Target: PaaI family thioesterase from Syntrophomonadaceae bacterium, MEKQPVARDCFICGWNNEISMKADYYNDVEAGQVFTEVTIPSYGDGWPGIAHGGIVAALLDETSYRSIWLDGNYQRVMATAEMDVRFLRPTPTGQTLKAVGWTVEMDDVQAQVIAEIRLLDGTVTARCKGLLLKPSEAFLEKCNYEAEISVWKVRED

Starting nanobody, numbered sequentially along the chain: QVQLVESGGGLAKPGGSLRLSCVATGTSGFIYAMGWYRQAPGKDRELVAEIILLSRKRYADSVKGRFTISRDDAKNAVYLQMSDLKSEDTAVYYCNIRLRDPETWSPDLDSYWGQGTRVTVSS

Structure prediction before any mutation:
Amino acid sequence: MEKQPVARDCFICGWNNEISMKADYYNDVEAGQVFTEVTIPSYGDGWPGIAHGGIVAALLDETSYRSIWLDGNYQRVMATAEMDVRFLRPTPTGQTLKAVGWTVEMDDVQAQVIAEIRLLDGTVTARCKGLLLKPSEAFLEKCNYEAEISVWKVRED
Amino acid sequence: QVQLVESGGGLAKPGGSLRLSCVATGTSGFIYAMGWYRQAPGKDRELVAEIILLSRKRYADSVKGRFTISRDDAKNAVYLQMSDLKSEDTAVYYCNIRLRDPETWSPDLDSYWGQGTRVTVSS
Repeated sequence: MEKQPVARDCFICGWNNEISMKADYYNDVEAGQVFTEVTIPSYGDGWPGIAHGGIVAALLDETSYRSIWLDGNYQRVMATAEMDVRFLRPTPTGQTLKAVGWTVEMDDVQAQVIAEIRLLDGTVTARCKGLLLKPSEAFLEKCNYEAEISVWKVRED
Repeated sequence: QVQLVESGGGLAKPGGSLRLSCVATGTSGFIYAMGWYRQAPGKDRELVAEIILLSRKRYADSVKGRFTISRDDAKNAVYLQMSDLKSEDTAVYYCNIRLRDPETWSPDLDSYWGQGTRVTVSS
């Protein structure tokens, strides 16, 4: 399966961030899904052995967002405007999880996206529905978007 | 109810051109993929070309460089421009779309097919 590039400093995927989860994302083009198998480290705890809800939300945000790149257009940029998170069961730290994301609506200026976090037995621990909006050109210039994406790379392993 | 109406098939000479069209109606979900498959007598149905999401185009190796897929989102239409036709392109061509229901939390894609349009390439 095709492996997506990763950002430099992203907390979820970043290749140059000591505390990044270093998630690797793959395109399942046939299923119309993006996925990762990833472990939340213990420094992501809220309760002992249980991921902080904010960390769970960050993984869901990244996973759902990455579904807009299933067509290989990694220059498409949006920003999360809204996210509805449902915490169904405790999400453990220190064990392998599967996160899966997909797009339910998209055009040039907006997307609606979904992600789930699953235990390897298929149990869903959390899910989200997100609204993504295309940022203004002024915002992209202010954050130096072109320079940022120029250092994105497919992580080797 | 989802319906796919294909047109543009017919008889062509080797080296000729045809343009297939497919219009989707009754779609209430998000169209993840639109494309064309073909089936020659005695063979399995095979992918010819498809557009995934907004911009990914995939082509069978046998048609790459000769066929071009495009879509018109305003009409929910997909087109296949076939150039430099060969006898081995003779087949029934099927329009295909894959939809996702936005009202569920399901990742499942539902697949819909047209009735097929025959393309015959002979001298």

Everything below is computed: a structure prediction model supplies both the poses and the interface scoring behind each verdict, and no assay has tested any of it.

## Trial 1: F30Y/R56K

What happens when F30 in CDR1 becomes tyrosine and R56 in CDR2 becomes lysine, both close relatives of the originals?

Result: The double mutant is predicted to be strongly deleterious, so the baseline remains the starting design. There, F30 packs against the target's T103, V104, E105 and M106, while R56 forms a salt bridge with E2, hydrogen-bonds to the backbone of L70 and packs on D71. The mutant has no reliable predicted pose, so its own contacts can't be read. One possible reason is that tyrosine brings a polar hydroxyl to a spot where F30 offers only a hydrophobic ring. The trial cannot separate the two mutations.

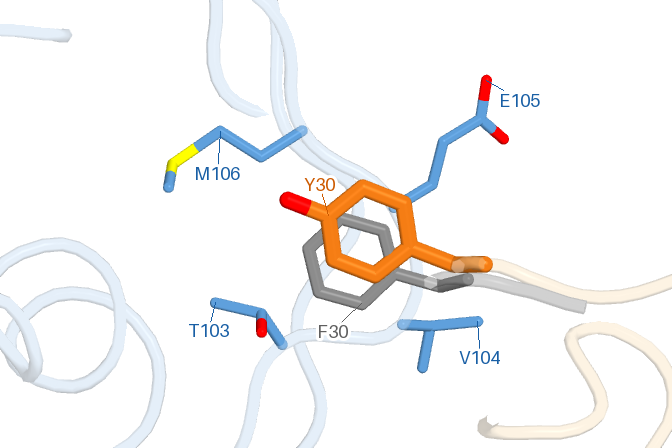
Close-up of F30Y, with the old side chain gray, the new one orange and the target's T103, V104, E105 and M106 blue. Throughout, dashed lines are the polar contacts of just the one model drawn; only those that persist from model to model count as bonds in the text.

## Trial 2: F30Q/L54Y/R56H/L109G

Can the interface absorb four mutations at once: F30Q in CDR1, L54Y and R56H in CDR2, and L109G in CDR3?

Result: This mutant is predicted to be strongly deleterious, and the baseline stands. Besides the F30 and R56 contacts already described, the baseline has L54, whose backbone hydrogen-bonds to the target's D71 and whose side chain packs on M106. L109 only grazes E30, A31 and G32. The model cannot settle on a pose for the mutant. Losing hydrophobic surface at positions 30 and 109 may contribute, but blame can't be assigned among four mutations.

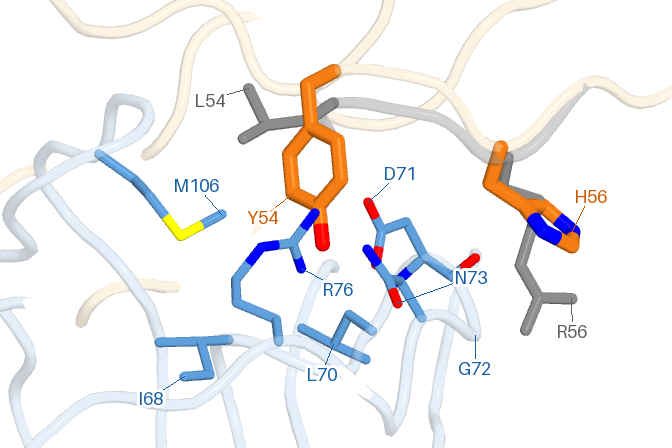
Close-up of L54Y and R56H laid onto the earlier design's pose, near the target's L70, D71, R76 and M106.

## Trial 3: L53R/L109V

Would an arginine work at L53, in the middle of CDR2, alongside the small trim L109V in CDR3?

Result: The pair is predicted to be strongly deleterious and is not kept. L53 packs on the target's I68, L70, D71 and M106 in the baseline; the mutant's placement is too uncertain to show what R53 does instead. A likely factor is that a charged side chain is a poor match for the hydrophobic I68, L70 and M106, even with the acidic D71 nearby.

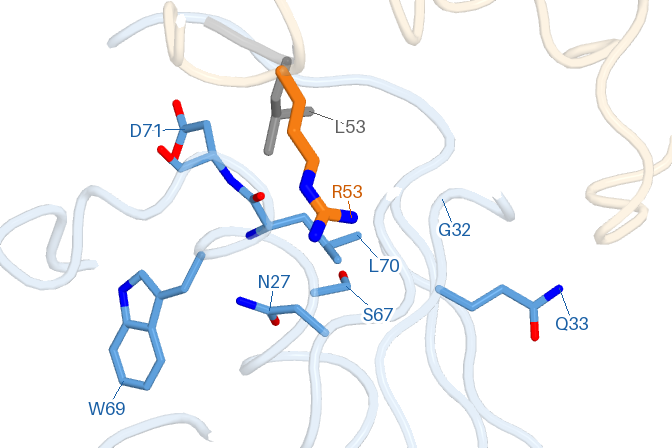
Close-up of L53R laid onto the earlier design's pose, near the target's L70 and D71.

## Trial 4: L53I/P107L

If position 53 stays hydrophobic, does isoleucine serve as well as leucine, here combined with P107L in CDR3?

Result: Again the mutant is predicted to be strongly deleterious, leaving the baseline unchanged. L53 covers the same hydrophobic patch as before, and P107 packs on the target's Q33 and W102. No dependable pose emerges for the mutant. Polarity can't be the explanation, since both replacements are hydrophobic; side-chain shape may matter, but the contacts don't settle it.

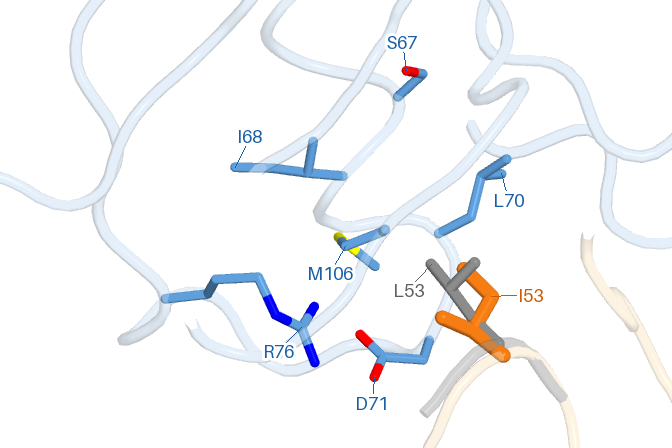
Close-up of L53I, near the target's I68, L70, D71 and M106.

## Trial 5: P102K

What does a lysine do in place of P102, in CDR3?

Result: This single mutation is predicted to be beneficial, and P102K joins the baseline. P102 makes only marginal contact with the target's V104 and K129, whereas K102 forms a salt bridge with E105. Nearby, the binder's R100 also gains packing on V104. The simplest inference is charge pairing: a positive side chain now meets a negative one where proline had little to offer.

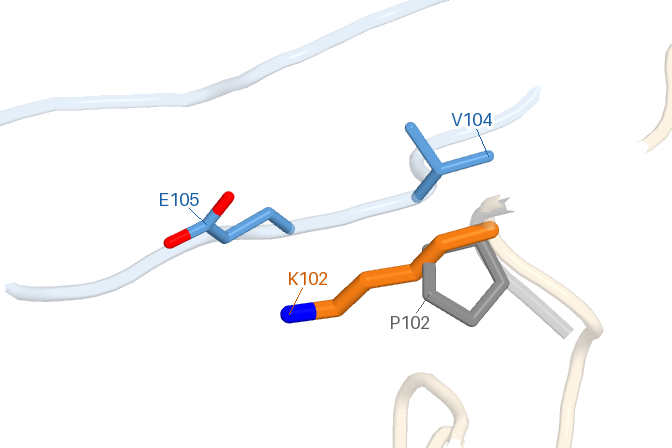
Close-up of P102K, near the target's V104 and E105.

## Trial 6: Y32H/L53G/R58I/R98Y

How does the new baseline respond to Y32H in CDR1, L53G and R58I in CDR2, and R98Y in CDR3?

Result: The quadruple mutant is predicted to be strongly deleterious, so none of it carries forward. In the baseline, Y32 hydrogen-bonds to the backbone of the target's V29 and packs on G32, and L53 covers its hydrophobic patch. R58 and R98 both form salt bridges with E30, and R98 also hydrogen-bonds to E30's backbone. The mutant's pose is unresolved. Removing two positive charges that face E30 probably hurts, though the shares of the four mutations are unknown.

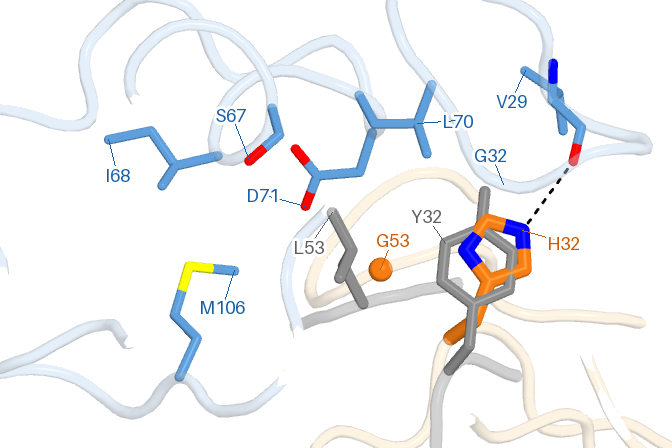
Close-up of Y32H and L53G, near the target's V29, G32, L70 and M106.

## Trial 7: S106L/P107T

Can two neighbors in CDR3 trade character, with S106 becoming hydrophobic and P107 becoming polar?

Result: The swap is predicted to be strongly deleterious; the baseline holds. S106 sits lightly against the target's W102, and P107 packs on both W102 and Q33. With the mutant's position unresolved, the replacement contacts are unknown. Threonine lacks proline's rigid ring, which may matter beside W102, but this pair alone doesn't show which mutation does the harm.

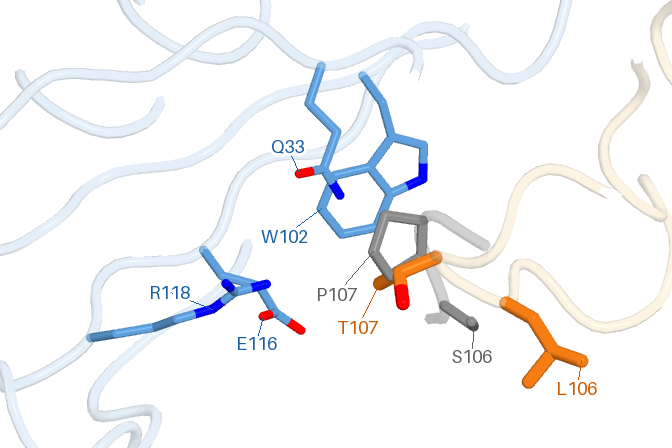
Close-up of S106L and P107T, near the target's Q33 and W102.

## Trial 8: R58Y/W105L

Are the charge of R58 in CDR2 and the large ring of W105 in CDR3 both replaceable, by tyrosine and leucine respectively?

Result: The double mutant is predicted to be deleterious, a plain loss rather than a severe one, and is dropped. Here the pose is readable. R58 gives up its salt bridge with the target's E30, and Y58 finds no steady contact. W105 packs on R86, I114, R127, C128 and K129, but L105 reaches only R127. Elsewhere, L54 loses its backbone hydrogen bond to D71, and R56 loses contacts with V29 and L70. Lost charge and lost size are both plausible causes.

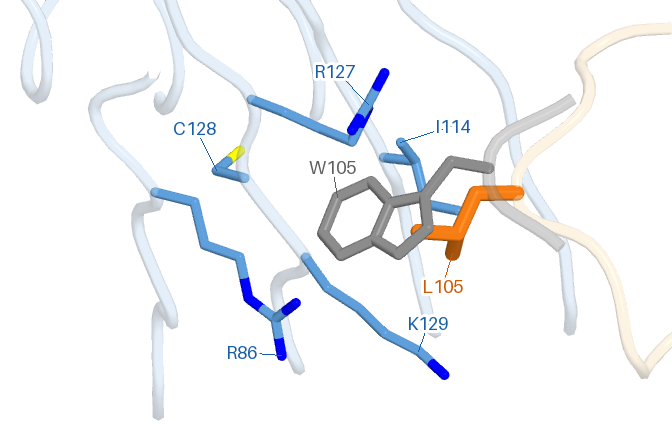
Close-up of W105L, near the target's R86, I114, R127, C128 and K129.

## Trial 9: P107F/L109F

Do larger aromatic side chains at P107 and L109 in CDR3 give the target more to hold?

Result: They are predicted to be strongly deleterious together, and the baseline is kept. P107 packs on the target's Q33 and W102, and L109 packs on A31. The model offers no trustworthy pose with both phenylalanines in place. Crowding is a reasonable guess, since both new side chains are bulkier than the ones they replace.

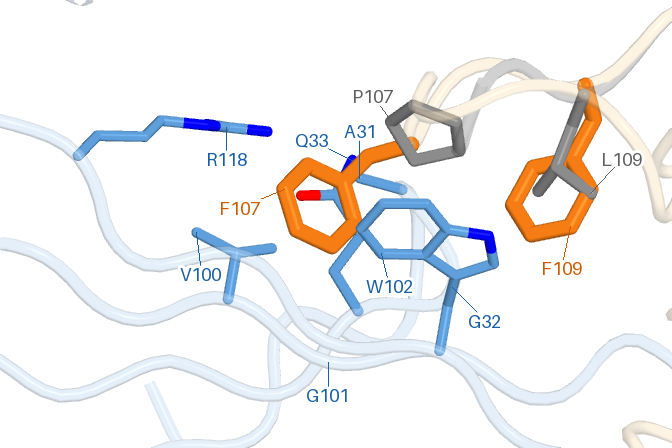
Close-up of P107F and L109F laid onto the earlier design's pose, near the target's A31, Q33 and W102.

## Trial 10: R100Q

Can glutamine, polar but uncharged, take over from R100 in CDR3?

Result: This one mutation is predicted to be strongly deleterious, and R100 stays. Its side chain hydrogen-bonds to the backbone of the target's A31, G32 and T103 while packing on W102 and V104. With Q100, confidence in the pose collapses. Glutamine can still hydrogen-bond, but it is shorter and uncharged, so it probably can't sustain the whole set of contacts. Because nothing else changes, the loss belongs to this position.

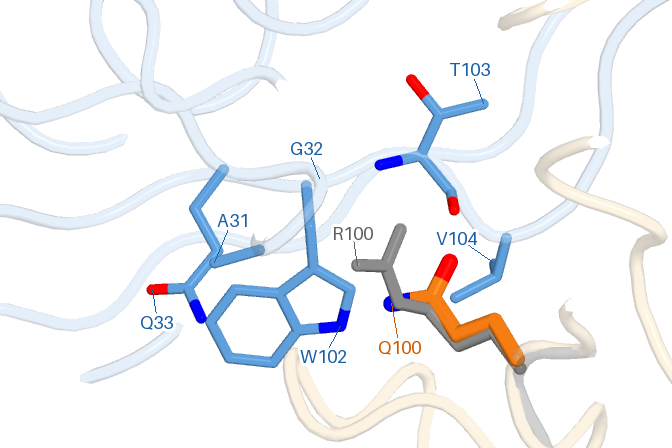
Close-up of R100Q laid onto the earlier design's pose, near the target's A31, G32, W102, T103 and V104.

## Trial 11: R56L/W105V

What if R56 in CDR2 and W105 in CDR3 both become smaller, hydrophobic residues?

Result: The pair is predicted to be beneficial, and both mutations enter the baseline. L56 keeps the packing on the target's V29 and D71 but gives up the salt bridge with E2 and the hydrogen bond to L70's backbone. V105 holds on to I114 and R127 while losing R86, C128 and K129. On paper that is a net loss of contacts, so they don't explain the gain, nor does the trial show which mutation provides it.

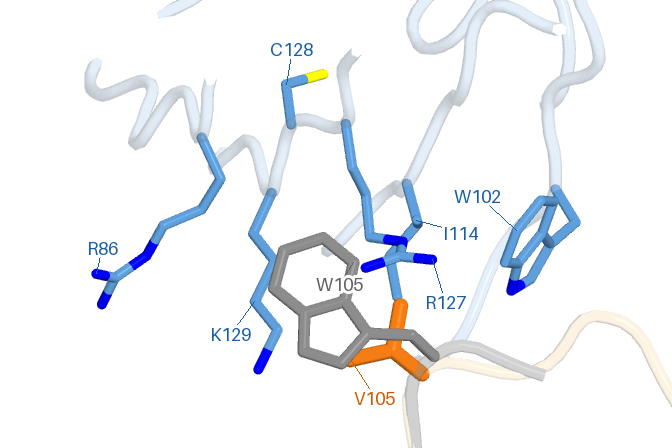
Close-up of W105V, near the target's R86, I114, R127, C128 and K129.

## Trial 12: I52R/L53W/L54V/S55R

Can four consecutive CDR2 residues be rewritten together?

Result: The mutant is predicted to be strongly deleterious, and CDR2 stays as it was. In the baseline, I52 packs on the target's V29 and L53 on the I68, L70, D71 and M106 patch. L54 and S55 both make backbone hydrogen bonds to D71; S55 adds one from its side chain, and L54 packs on R76, M106 and D107. None of this can be traced in the mutant, whose pose is unreliable. Placing a charge at I52, opposite hydrophobic V29, is one likely problem among several.

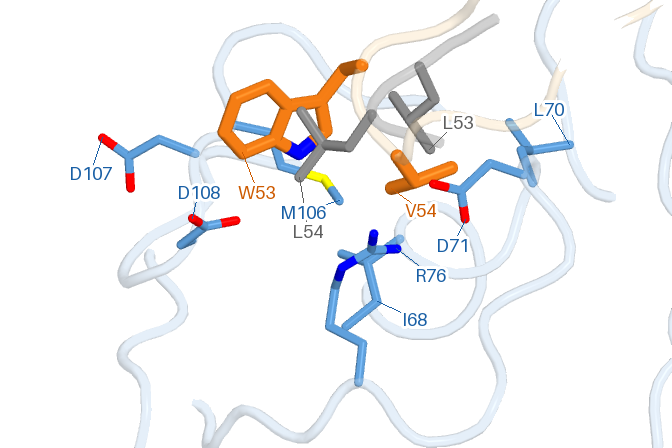
Close-up of L53W and L54V laid onto the earlier design's pose, near the target's L70, D71, R76 and M106.

## Trial 13: S106Y

Does a tyrosine at S106 in CDR3 make better use of the neighboring tryptophan on the target?

Result: No; S106Y is predicted to be strongly deleterious and is rejected. S106 makes a backbone hydrogen bond to the target's W102, while Y106 merely brushes that residue. F30 also loses its packing on T103. The much larger side chain probably disturbs the close backbone approach that serine allows.

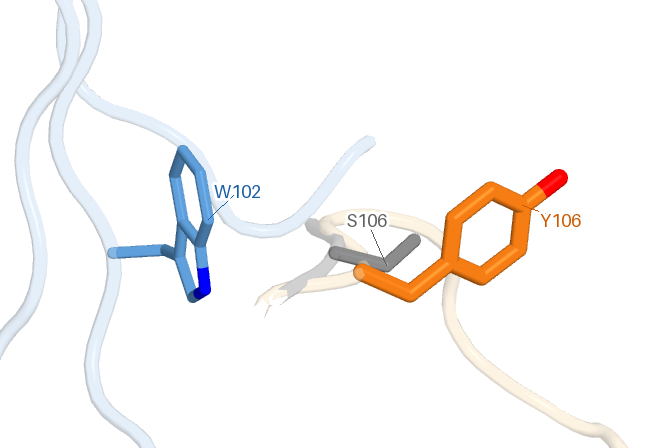
Close-up of S106Y, near the target's W102.

## Trial 14: Y32V/R58F

Can hydrophobic residues replace Y32 in CDR1 and R58 in CDR2?

Result: The double mutant is predicted to be strongly deleterious, so both originals remain. Y32 hydrogen-bonds to the backbone of the target's V29 and packs on G32; R58 forms a salt bridge with E30. The mutant's pose can't be trusted, but neither valine nor phenylalanine has a side chain able to make those polar interactions, which likely contributes.

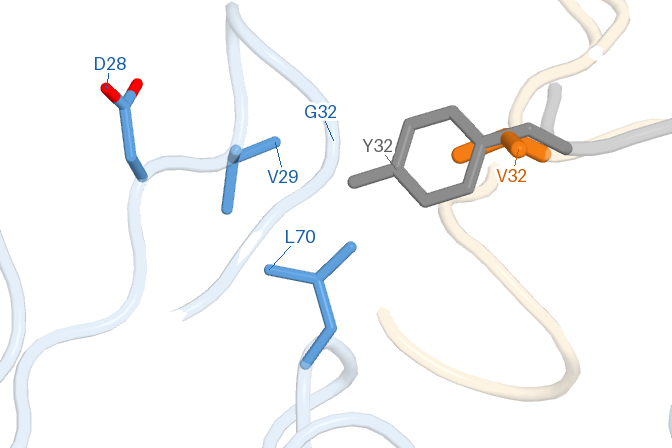
Close-up of Y32V, near the target's V29, G32 and L70.

## Trial 15: S106L

How does leucine fare at S106 when it is the only change?

Result: S106L is predicted to be deleterious, by a plain margin, and the baseline survives. The backbone hydrogen bond to the target's W102 gives way to a glancing touch. F30 loses T103, and P107 loses Q33. As a bulkier residue than serine, leucine may push the loop out of its close fit.

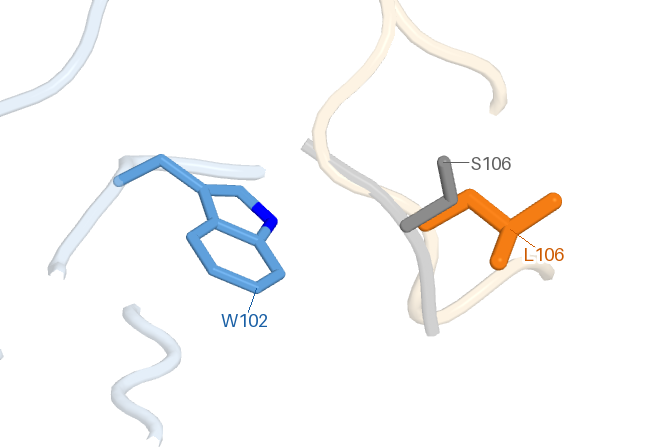
Close-up of S106L, near the target's W102.

## Trial 16: F30L/L54Q/L99V/V105W

What does the baseline gain or lose from F30L in CDR1, L54Q in CDR2, and L99V and V105W in CDR3?

Result: The combination is predicted to be beneficial, and all four mutations are adopted. W105 regains the target's C128 and K129 while keeping I114 and R127. L30 packs only on T103 but gains a backbone-to-backbone hydrogen bond with V104. Q54 keeps its backbone hydrogen bond to D71 without the packing on R76, M106 and D107, and position 99 has no steady contact before or after. Y32 gains L70 and S55 packs on D71, but R98 loses its salt bridge with E30 and P107 loses Q33. Tryptophan's larger surface may help, though no single mutation can claim the credit.

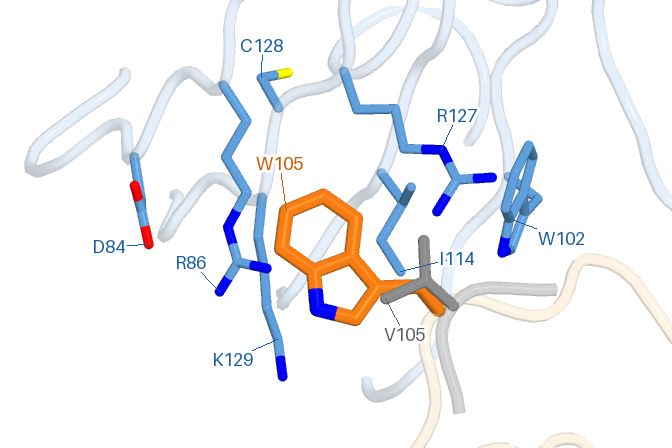
Close-up of V105W, near the target's I114, R127, C128 and K129.

## What this target wants from a binder

The last baseline is the overall best, predicted to be far better than the start. It carries F30L, L54Q, R56L, L99V and P102K, with W105 back in its original form.

Final design: QVQLVESGGGLAKPGGSLRLSCVATGTSGLIYAMGWYRQAPGKDRELVAEIILQSLKRYADSVKGRFTISRDDAKNAVYLQMSDLKSEDTAVYYCNIRVRDKETWSPDLDSYWGQGTRVTVSS

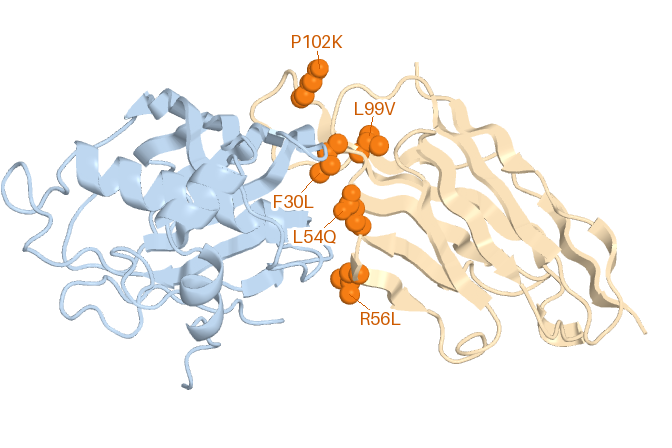
The whole final complex, with the target pale blue, the binder pale orange and the side chains that differ from the start shown as orange spheres.

The predictions most clearly favor positive charge in CDR3. R100 should stay arginine, since glutamine alone is strongly deleterious, and K102 helps by itself, pairing with the target's E105. R58 and R98 also face the acidic E30, and every mutant that replaces either one loses, though always in company. E50, never mutated here, sits near E30 with the same charge and may be a remaining weak point.

S106 needs to stay small: leucine and tyrosine each fail alone. P107 is best left as proline, because leucine, threonine and phenylalanine all appear in losing combinations.

In CDR2, L53 belongs against I68, L70 and M106; arginine, isoleucine, glycine and tryptophan all sit in losing mutants. I52 probably wants to stay hydrophobic too. At position 54 the backbone hydrogen bond to D71 seems to matter more than side-chain packing, while leucine is acceptable at 56. In CDR1, Y32 suits V29 and G32, and position 30 accepts leucine, whereas its polar replacements appear only in losers.

Position 105 stays open. Both valine and tryptophan occur in winning combinations, and tryptophan reaches more of the target. Overall, the predictions advise against bulk at S106, lost charge at R100 and wholesale rewriting of CDR2.